Designing an antibody against a DUF5619 domain

The target is a bacterial DUF5619 domain-containing protein: METCVPLRRDMLVNPVDIRVDDPSLDFAAAKKIADEAARRISPDATLLAWFDRKEGAFSPVWGCSGRAKPSWLVYAESRGGNIVIDINDEAYVFVYLG

The starting antibody Fv, with heavy (HC) and light (LC) chains each numbered sequentially: VH: QVQLVQSGSELKKPGASVKVSCKASGYTDTFGESHWVRQAPGQGLEWMGWILIDSGKPTYADDFKGRFVFSLDTSVSTAYLQISSLKAEDTAVYYCARMTDDWDWKDYWGQGTLVTVSS VL: DIVMTQSPLSLPVTPGEPASISCKSSQSLRLSLYGEDLLAWYLQKPGQSPQLLIYWASDRASGVPDRFSGSGSGTDFTLKISRVEAEDVGVYYCKQDNYRGAFGQGTKLEIK

A model of the two together, with the target as the first chain:
């Protein structure tokens, strides 16, 4: 059985931290906030990967290999991802190509 | 099941344009990229670049910056490769490919589209 | 762009015997912060589209038999087939899966 490496903050490179004080925050709302923040850094920022801790969901879904970082984060960085938006202490993480 | 179906073979003259389509079926619009790969007759695979499914932002390999344009129509789950100012050296099979959007680590390739450029 | 160099380019093998294919990259494929080697191996069987065999240098893709194994790191990588079967004929490509991917020239595996 493959074991996914849990995300830790020290795996993120230069994250932009956003605090959203809304207990009903869901993925769609978090993504909208992250998209807006990413576009302020780079107007053509393009989403490569994301993580949703509450749902235990992420994209892209590459198999877990027990490696040093989650596969979705390795994917995003291998594709040149350079904008990291971290909402509510890794409740939602979004990685963009700027 | 996930399938990539490409448009049929094309016979073109130098200077013309061609647009190859790659339709995804059994597949929801998801994250990732669609790749384009060229294989000239009797030759190896050449990676041409990719287009991000979500945004339509393309990335081209250095040798394919210029006459080659990637695009998407997400309403019909189709990626396109357009080649302008065709040259005889563009004669090749063109493949589209996508990674699976689940964790089974499988990729999907179209059947290839032969484009022949001759006078 | 990174150049991927394969050897040998032609590999005749007797069925049941092992095969080994080398791939060298012009630059390290390791993301030093992450420790992953972003090297994939593909097989293109005669008349077919390519298919993924190995990702991240050593991990088998779904449905790939365990007779296929990948190893190596940095710039030097190897694909091994422990016992070649008739269905293994085709052209094998390494591909760097890092930013701006590239294929090797291919290794044609044939039954002799």
């Amino acid at each position: 059985m493959e074991t996914c490496v849990p995300l830790r903050r020290d795996m993120l490179v230069n994250p932009v931290d956003i605090r959203v004080d809304d207990p009903s925050l869901d993925f769609a709302a978090a993504k909208k906030i992250a998209d807006e923040a990413a576009r302020r850094i780079s107007p053509d920022a393009t989403l490569l990967a994301w993580f949703d801790r509450k749902e235990g969901a992420f994209s892209p879904v590459w198999g877990c290999s027990g490696r040093a970082k989650p596969s979705w984060l390795v994917y995003a960085e291998s594709r040149g991802g350079n904008i990291v938006i971290d909402i509510n202490d890794e409740a939602y993480v979004f990685v963009y190509l700027g | 099941q996930v399938q990539l179906v490409q448009s049929g073979s094309e016979l073109k003259k130098p200077g013309a344009s061609v647009k190859v389509s790659c339709k995804a079926s059994g597949y929801t619009d998801t994250f990732g990229e669609s790749h384009w790969v060229r294989q000239a007759p009797g030759q190896g695979l050449e990676w041409m670049g990719w287009i991000l499914i979500d945004s339509g932002k393309p990335t081209y390999a250095d040798d394919f910056k210029g006459r080659f344009v990637f695009s998407l129509d997400t309403s019909v789950s189709t990626a396109y490769l357009q080649i302008s100012s065709l040259k005889a050296e563009d004669t090749a099979v063109y493949y589209c490919a996508r990674m699976t959007d689940d964790w089974d680590w499988k990729d999907y390739w179209g059947q290839g589209t032969l484009v022949t450029v001759s006078s | 762009d990174i150049v991927m160099t394969q050897s040998p380019l032609s590999l005749p093998v007797t069925p049941g015997e092992p095969a080994s294919i080398s791939c060298k990259s012009s630059q390290s494929l390791r993301l030093s912060l992450y420790g992953e080697d972003l090297l994939a191996w593909y097989l293109q069987k005669p008349g077919q589209s390519p298919q993924l065999l190995i990702y991240w240098a050593s991990d088998r893709a779904s449905g790939v038999p365990d007779r296929f194994s990948g190893s190596g790191s940095g710039t030097d990588f190897t694909l091994k087939i422990s016992r070649v079967e008739a269905e293994d004929v085709g052209v094998y490509y390494c591909k760097q899966d890092n930013y701006r991917g590239a294929f090797g020239q291919g290794t044609k595996l044939e039954i002799k």

All structures and binding outcomes here are model predictions, and experiments might show something different.

Problem. The starting design is the first running best. LC E36, in CDR-L1, forms a salt bridge with target R67 and touches V74. LC Y99, in CDR-L3, lies against target R79 and G80 and shares a backbone hydrogen bond with S78. Would ordering LC E36D with LC Y99W be expected to give a better binder?

Solution. No, the prediction is an equivalent binder, so the running best stays. The shorter aspartate keeps the salt bridge but misses target V74, while tryptophan repeats the tyrosine's contacts. Preserving charge and aromatic character probably explains the tie.

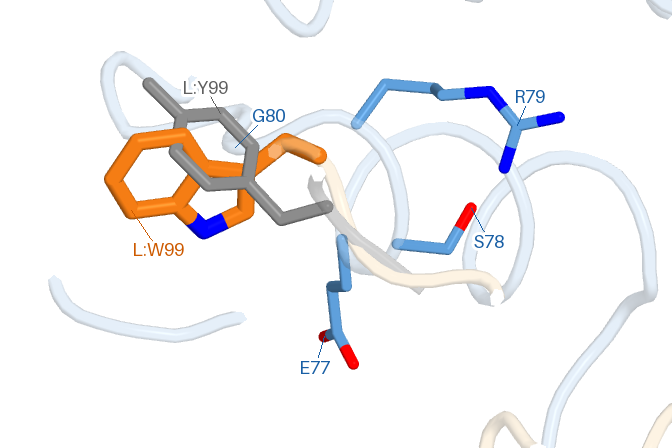
LC Y99W beside target E77, S78, R79 and G80, with the old side chain gray, the new one orange and target residues blue. Each close-up shows one of several predicted models, with close polar atoms joined by dashes; the description keeps to bonds found in a majority of the models.

Problem. HC W50, in CDR-H2, rests against target R79, LC L33 grazes K69, and LC Y99 meets S78 through G80. Is the combination HC W50D, LC L33D and LC Y99D predicted to improve binding, or is it a liability?

Solution. Neither; it is about neutral and is set aside. Only LC D99 makes a steady contact, the backbone bond to target S78. Both aromatic rings therefore seem dispensable, and acids placed near basic residues do not necessarily pair with them.

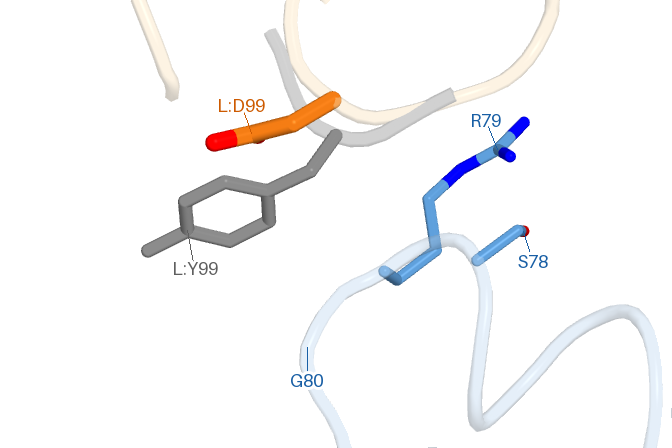
LC Y99D with target S78, R79 and G80.

Problem. HC E33, in CDR-H1, touches and hydrogen-bonds to target Y75 and forms a salt bridge with R79. HC L52 contacts target T46 and L48, and LC L38 contacts S78. Would you expect HC E33D, HC L52N and LC L38F to destabilise the complex?

Solution. Yes, it is likely destabilised severely, and the variant is dropped. No reliable pose emerges, so contacts cannot explain the result. A polar amide beside target L48 or a bulky ring near S78 might fit badly, but neither is tested alone.

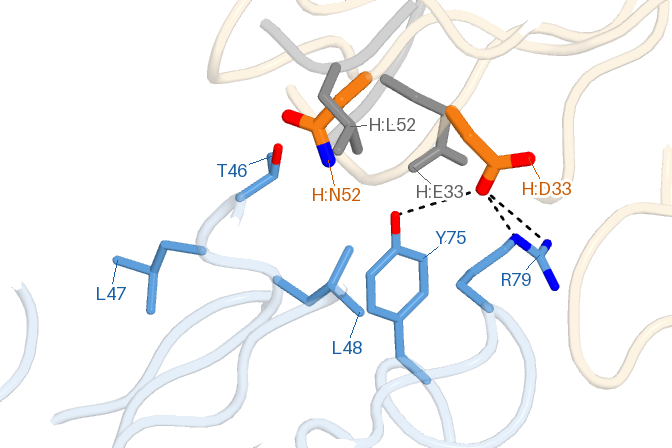
HC E33D and HC L52N with target T46, L47, L48, Y75 and R79.

Problem. HC E33 engages target Y75 and R79, HC W105 in CDR-H3 covers W62 and G63, and LC L31 brushes S78. Can the variant with HC E33Q, HC W105R and LC L31Q out-bind the running best in the model?

Solution. No, it falls far short and is discarded, with its placement on the target uncertain. Glutamine cannot form the salt bridge to target R79, and arginine puts a charge where an aromatic ring met W62. Either could be costly.

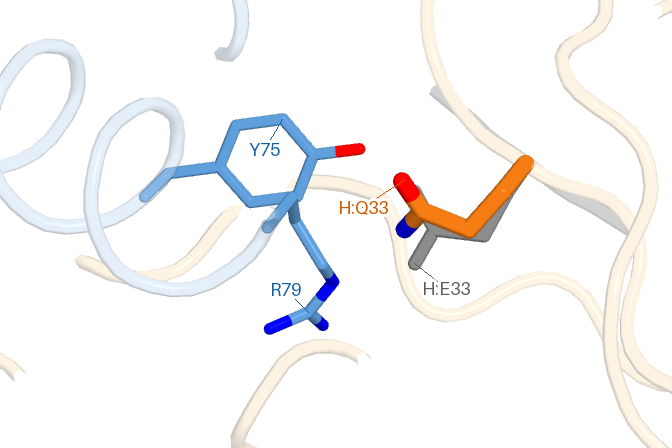
HC E33Q near target Y75 and R79, with the variant laid onto the earlier design's pose.

Problem. HC E33 and HC W50 both meet target R79, and HC W105 lies over W62 and G63. Is the variant with HC E33M, HC W50I and HC W105Q predicted to outperform the running best at binding?

Solution. No, it underperforms badly and is rejected. Again the pose is unreliable. As in the previous step, both the HC 33 acid and the HC 105 ring are gone, making them likelier causes than HC W50, whose loss was tolerated earlier.

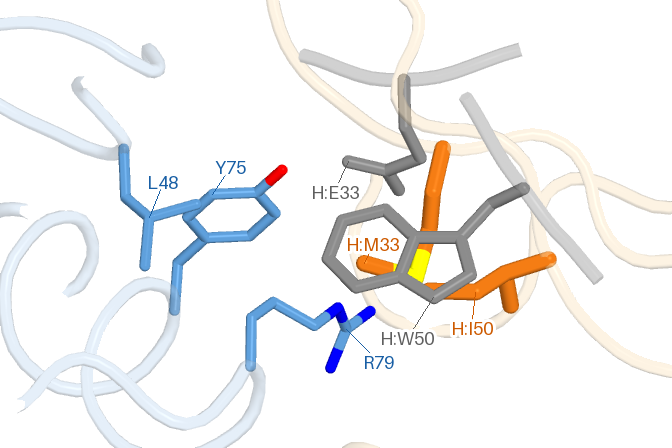
HC E33M and HC W50I with target L48, Y75 and R79.

Problem. HC D54 and HC M99 only skim target L47 and W62, respectively. LC D97 holds target R79 through a salt bridge and a backbone hydrogen bond. Does the variant with HC D54N, HC M99A and LC D97M lose predicted affinity?

Solution. No, predicted affinity is roughly preserved, and the running best stands. LC M97 keeps the backbone bond without the salt bridge, HC N54 bonds to the backbone of target L47, and HC A99 remains marginal. The new bond may compensate, or HC E33 may give target R79 all the countercharge it needs.

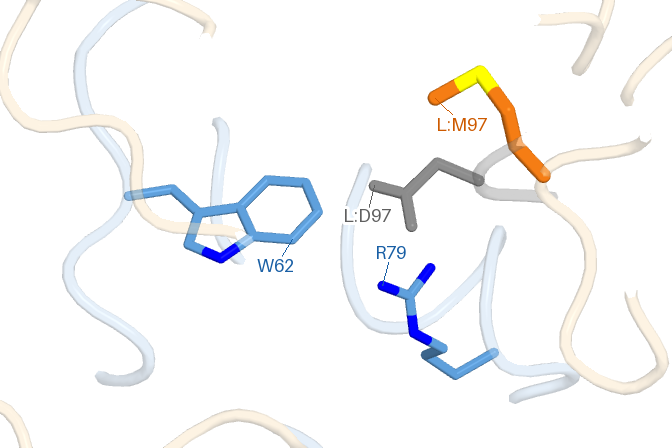
LC D97M with target W62 and R79.

Problem. HC G32 has no steady contact, while its neighbour HC E33 binds target Y75 and R79. Would ordering HC G32E with HC E33G be expected to give a better binder?

Solution. No, a worse binder is predicted, and it is not kept. The model finds no dependable pose. The acid may be unable to do its job from one position earlier, or the loop may need glycine at HC 32.

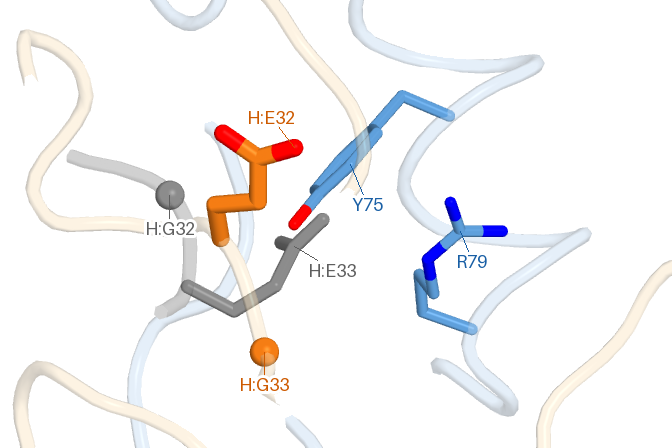
HC E33G and HC G32E with target Y75 and R79.

Problem. HC F31 sits against target L48 and P60, HC D102 grazes V61, and LC S58 hydrogen-bonds to R67. Are HC F31S, HC D102V and LC S58E together predicted to improve binding, or are they a liability?

Solution. Neither; they are about neutral and are left behind. The pose shifts, with HC S31 making only faint contact and LC E58 nothing steady. HC V102 now meets target W62, and HC W103 gains S65, S71 and V74, which may offset the losses.

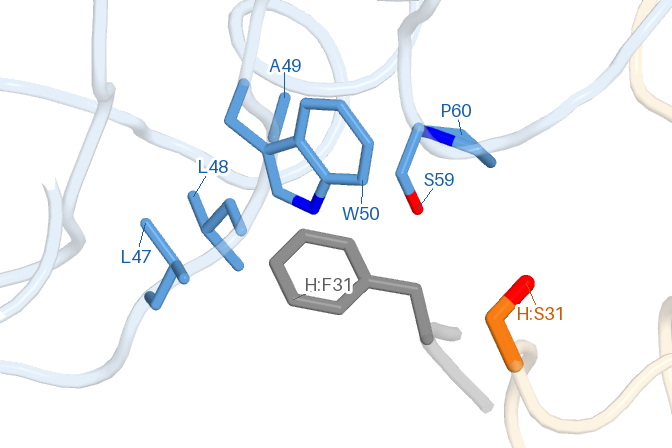
HC F31S with target L47, L48, A49, W50, S59 and P60.

Problem. HC E33 pairs with target Y75 and R79, while HC M99 and LC L33 hardly reach W62 and K69, respectively. Would you expect HC E33D, HC M99H and LC L33S to destabilise the complex?

Solution. No, it is likely stabilised greatly, and this becomes the running best. HC D33 keeps the glutamate's interactions, HC H99 settles against target W62, and LC S33 has no steady partner. HC D29 also gains contacts with target S59, P60 and V61. The shorter acid may draw CDR-H1 closer while histidine gives target W62 a ring to lean on, though the credit cannot be divided. Evidently HC E33D need not be harmful, despite its earlier appearance in a weaker variant.

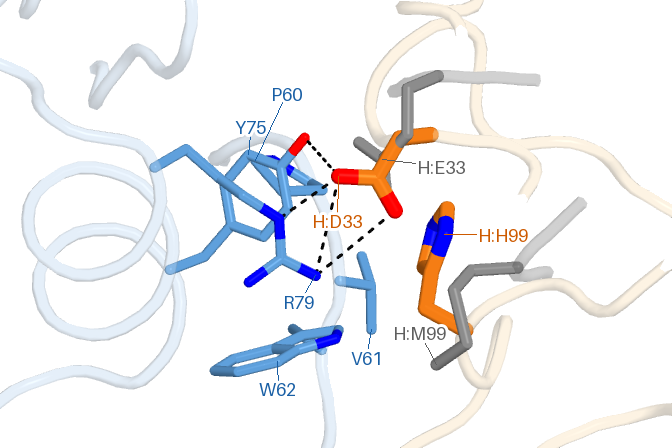
HC E33D and HC M99H with target P60, V61, W62, Y75 and R79.

Problem. HC G32 now lies just within reach of target P60 and Y75, and LC S32 hydrogen-bonds to K69. Can the variant with HC G32A and LC S32G out-bind the running best in the model?

Solution. No, it falls well short and is dropped. Alanine presses against target P60 and Y75, the pose shifts, and HC D29 loses its hold on S59 through V61. LC G32 loses the bond to target K69. Even a methyl group may be too large at HC 32, although the missing serine could also matter.

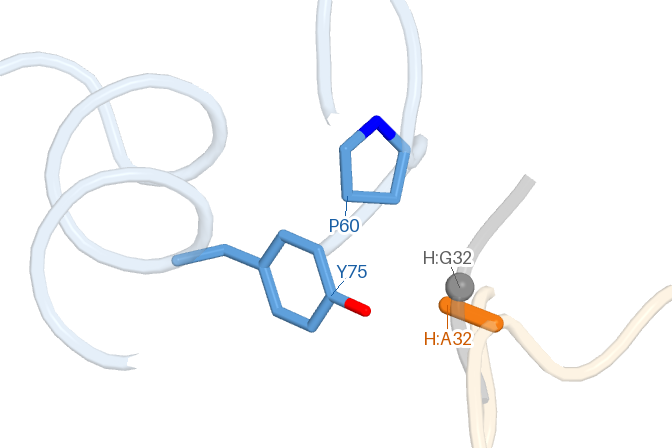
HC G32A with target P60 and Y75.

Problem. HC H99 rests on target W62, and LC S32 bonds to K69. Is the variant with HC H99F and LC S32D predicted to outperform the running best at binding?

Solution. No, it underperforms by a wide margin and is rejected. Phenylalanine leaves target W62 and makes only a backbone bond to R79, while aspartate finds no steady partner. The site may prefer histidine's smaller, polar ring, but the lost bond to target K69 is another possible cause, shared with the previous step.

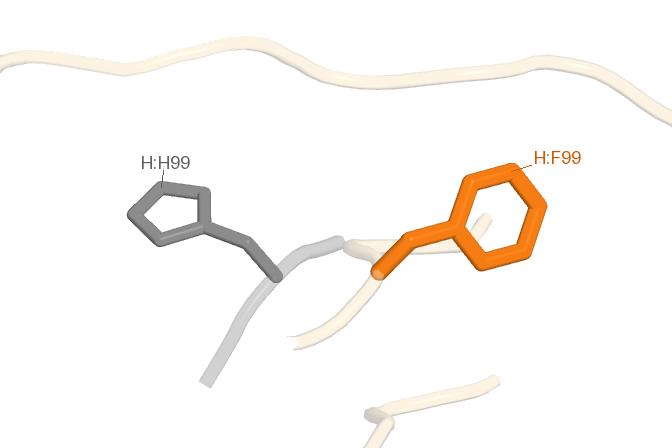
HC H99F, with the old binder laid onto the new pose and no target residue close enough to be drawn.

Problem. HC T100 contacts target W62, the framework residue LC Y55 skims C64 and S65, and LC Y99 meets S78 through G80. Does the variant with HC T100I, LC Y55R and LC Y99V lose predicted affinity?

Solution. Yes, predicted affinity is lost, so the running best stays. Isoleucine leaves target W62 and only brushes V61, arginine grazes W62 and G63, and valine keeps just the backbone bond to S78. Since LC 99 tolerated other side chains, the changes around target W62 seem likelier causes.

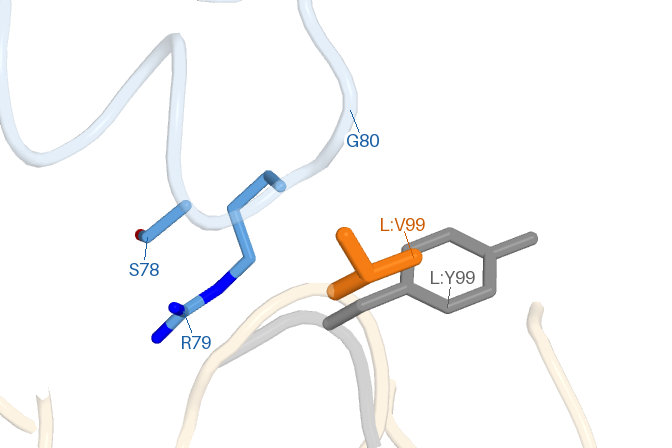
LC Y99V with target S78, R79 and G80.

Problem. HC D29 hydrogen-bonds to target S59 and the V61 backbone and touches P60. HC F31 lies against target L47, L48, W50, S59 and P60. Would ordering HC D29S with HC F31M be expected to give a better binder?

Solution. Yes, a better binder is predicted, and both replacements carry forward. Serine retains only the bond to target S59. Methionine keeps the phenylalanine's contacts and adds target A49 and a backbone bond to S59. Its flexible side chain may fit this largely hydrophobic patch better than a rigid ring, though neither replacement is tested alone.

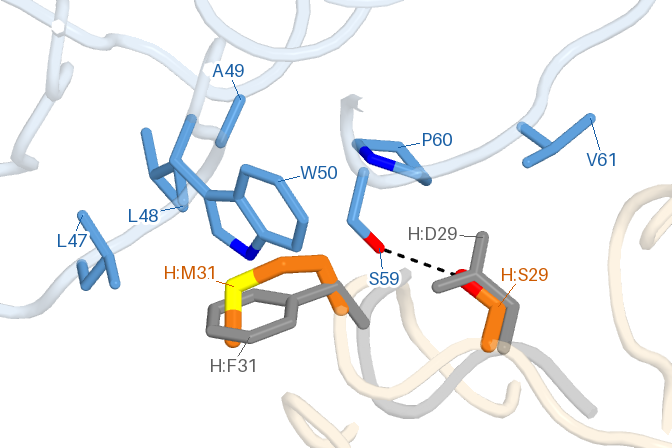
HC F31M and HC D29S with target L47, L48, A49, W50, S59, P60 and V61.

Problem. LC Y34 lies against target K69 and E77, and LC N98 brushes S78. Is LC Y34M with LC N98Y predicted to improve binding, or is it a liability?

Solution. Neither; the pair is about neutral and is not adopted. Methionine keeps only target K69, the new tyrosine stays peripheral, and CDR-L3 loses its backbone bonds to S78 and R79. The contacts do not explain why these losses cost so little.

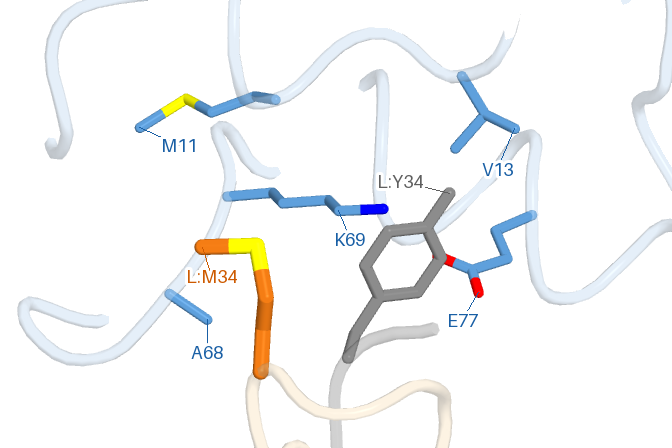
LC Y34M with target M11, V13, A68, K69 and E77.

Problem. HC S29 bonds to target S59. LC W56, in CDR-L2, spans target W62, S65, R67, S71 and V74, with a backbone bond to R67. Would you expect HC S29E and LC W56E to destabilise the complex?

Solution. Yes, it is likely destabilised, and the variant is dropped. HC E29 keeps target S59 and adds P60 and V61, but LC E56 makes only a salt bridge with R67. That charge pair probably cannot replace the broad surface that tryptophan buries.

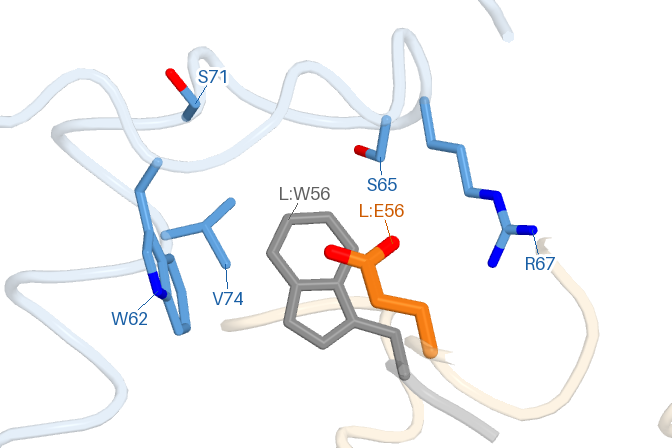
LC W56E with target W62, S65, R67, S71 and V74.

Problem. HC D101 grazes target V61, and LC Y34 contacts K69 and E77. Can the variant with HC D101Q and LC Y34S out-bind the running best in the model?

Solution. Yes, it can, and it takes over as the running best. Glutamine remains marginal, but LC S34 touches target V74 and bonds to E77 through both side chain and backbone. LC S32 also bonds to target E77 and LC S33 to K69, while CDR-L2 loses hydrogen bonds to R67. Removing the ring probably lets CDR-L1 settle against the target helix, although removing the HC 101 charge may help too.

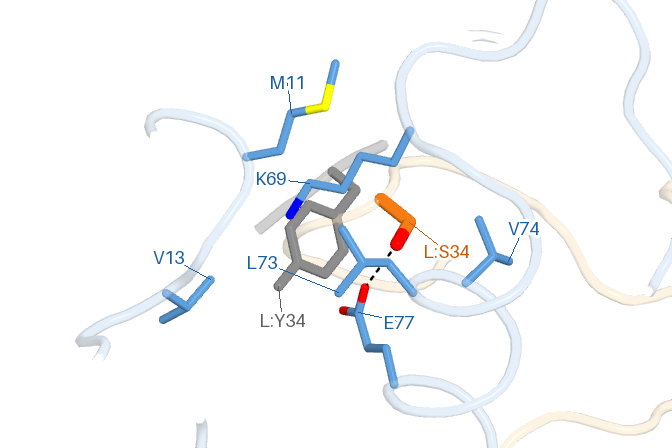
LC Y34S with target M11, V13, K69, L73, V74 and E77.

Problem. HC W50 leans on target R79, and HC W103 contacts C4, F58, V61 and C64. Is the variant with HC W50Q and HC W103Y predicted to outperform the running best at binding?

Solution. No, they perform about alike, and the running best is retained. Glutamine only skims target R79. Tyrosine trades target C4 for M1, keeps the other contacts and adds a backbone bond with C64, suggesting that either aromatic residue can serve here.

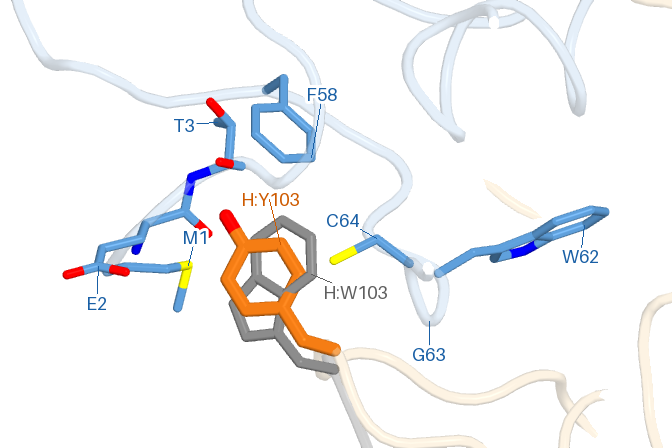
HC W103Y with target M1, E2, T3, F58, W62, G63 and C64.

The best design overall carries HC D29S, F31M, E33D, M99H and D101Q with LC L33S and Y34S. It is predicted to bind far better than the start, with a confidently modelled interface.

Its sequence is: VH: QVQLVQSGSELKKPGASVKVSCKASGYTSTMGDSHWVRQAPGQGLEWMGWILIDSGKPTYADDFKGRFVFSLDTSVSTAYLQISSLKAEDTAVYYCARHTQDWDWKDYWGQGTLVTVSS VL: DIVMTQSPLSLPVTPGEPASISCKSSQSLRLSSSGEDLLAWYLQKPGQSPQLLIYWASDRASGVPDRFSGSGSGTDFTLKISRVEAEDVGVYYCKQDNYRGAFGQGTKLEIK

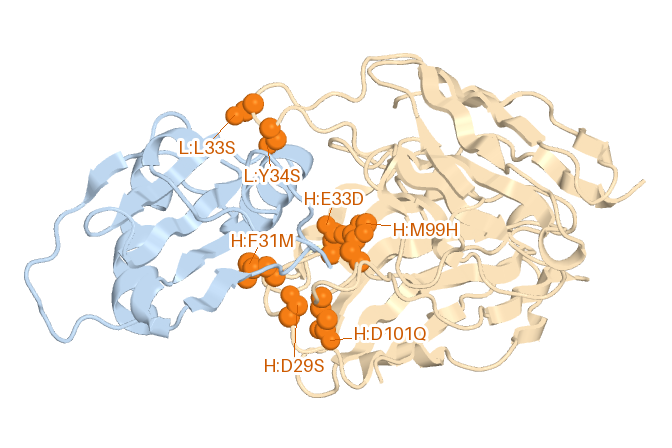
The whole final complex, with the target pale blue, the binder pale orange and side chains that differ from the start as orange spheres.

In CDR-H1, the predictions favor an acid at HC 33 facing target Y75 and R79, glycine at HC 32, and methionine at HC 31 on the patch around target L48 and P60. Around target W62 they favor HC H99, HC T100, HC W105 and LC W56, with an aromatic residue at HC 103 beside target F58 and V61. Small hydrogen-bonding serines at LC 32 to 34 suit target K69 and E77, and an acid at LC 36 pairs with target R67. HC 50, LC 97 and LC 99 appear more forgiving.

The predictions argue against removing the HC 33 charge, enlarging HC 32, replacing LC S32, or trading HC W105 or LC W56 for polar or charged residues. Because every step combines replacements, each of these preferences remains an inference.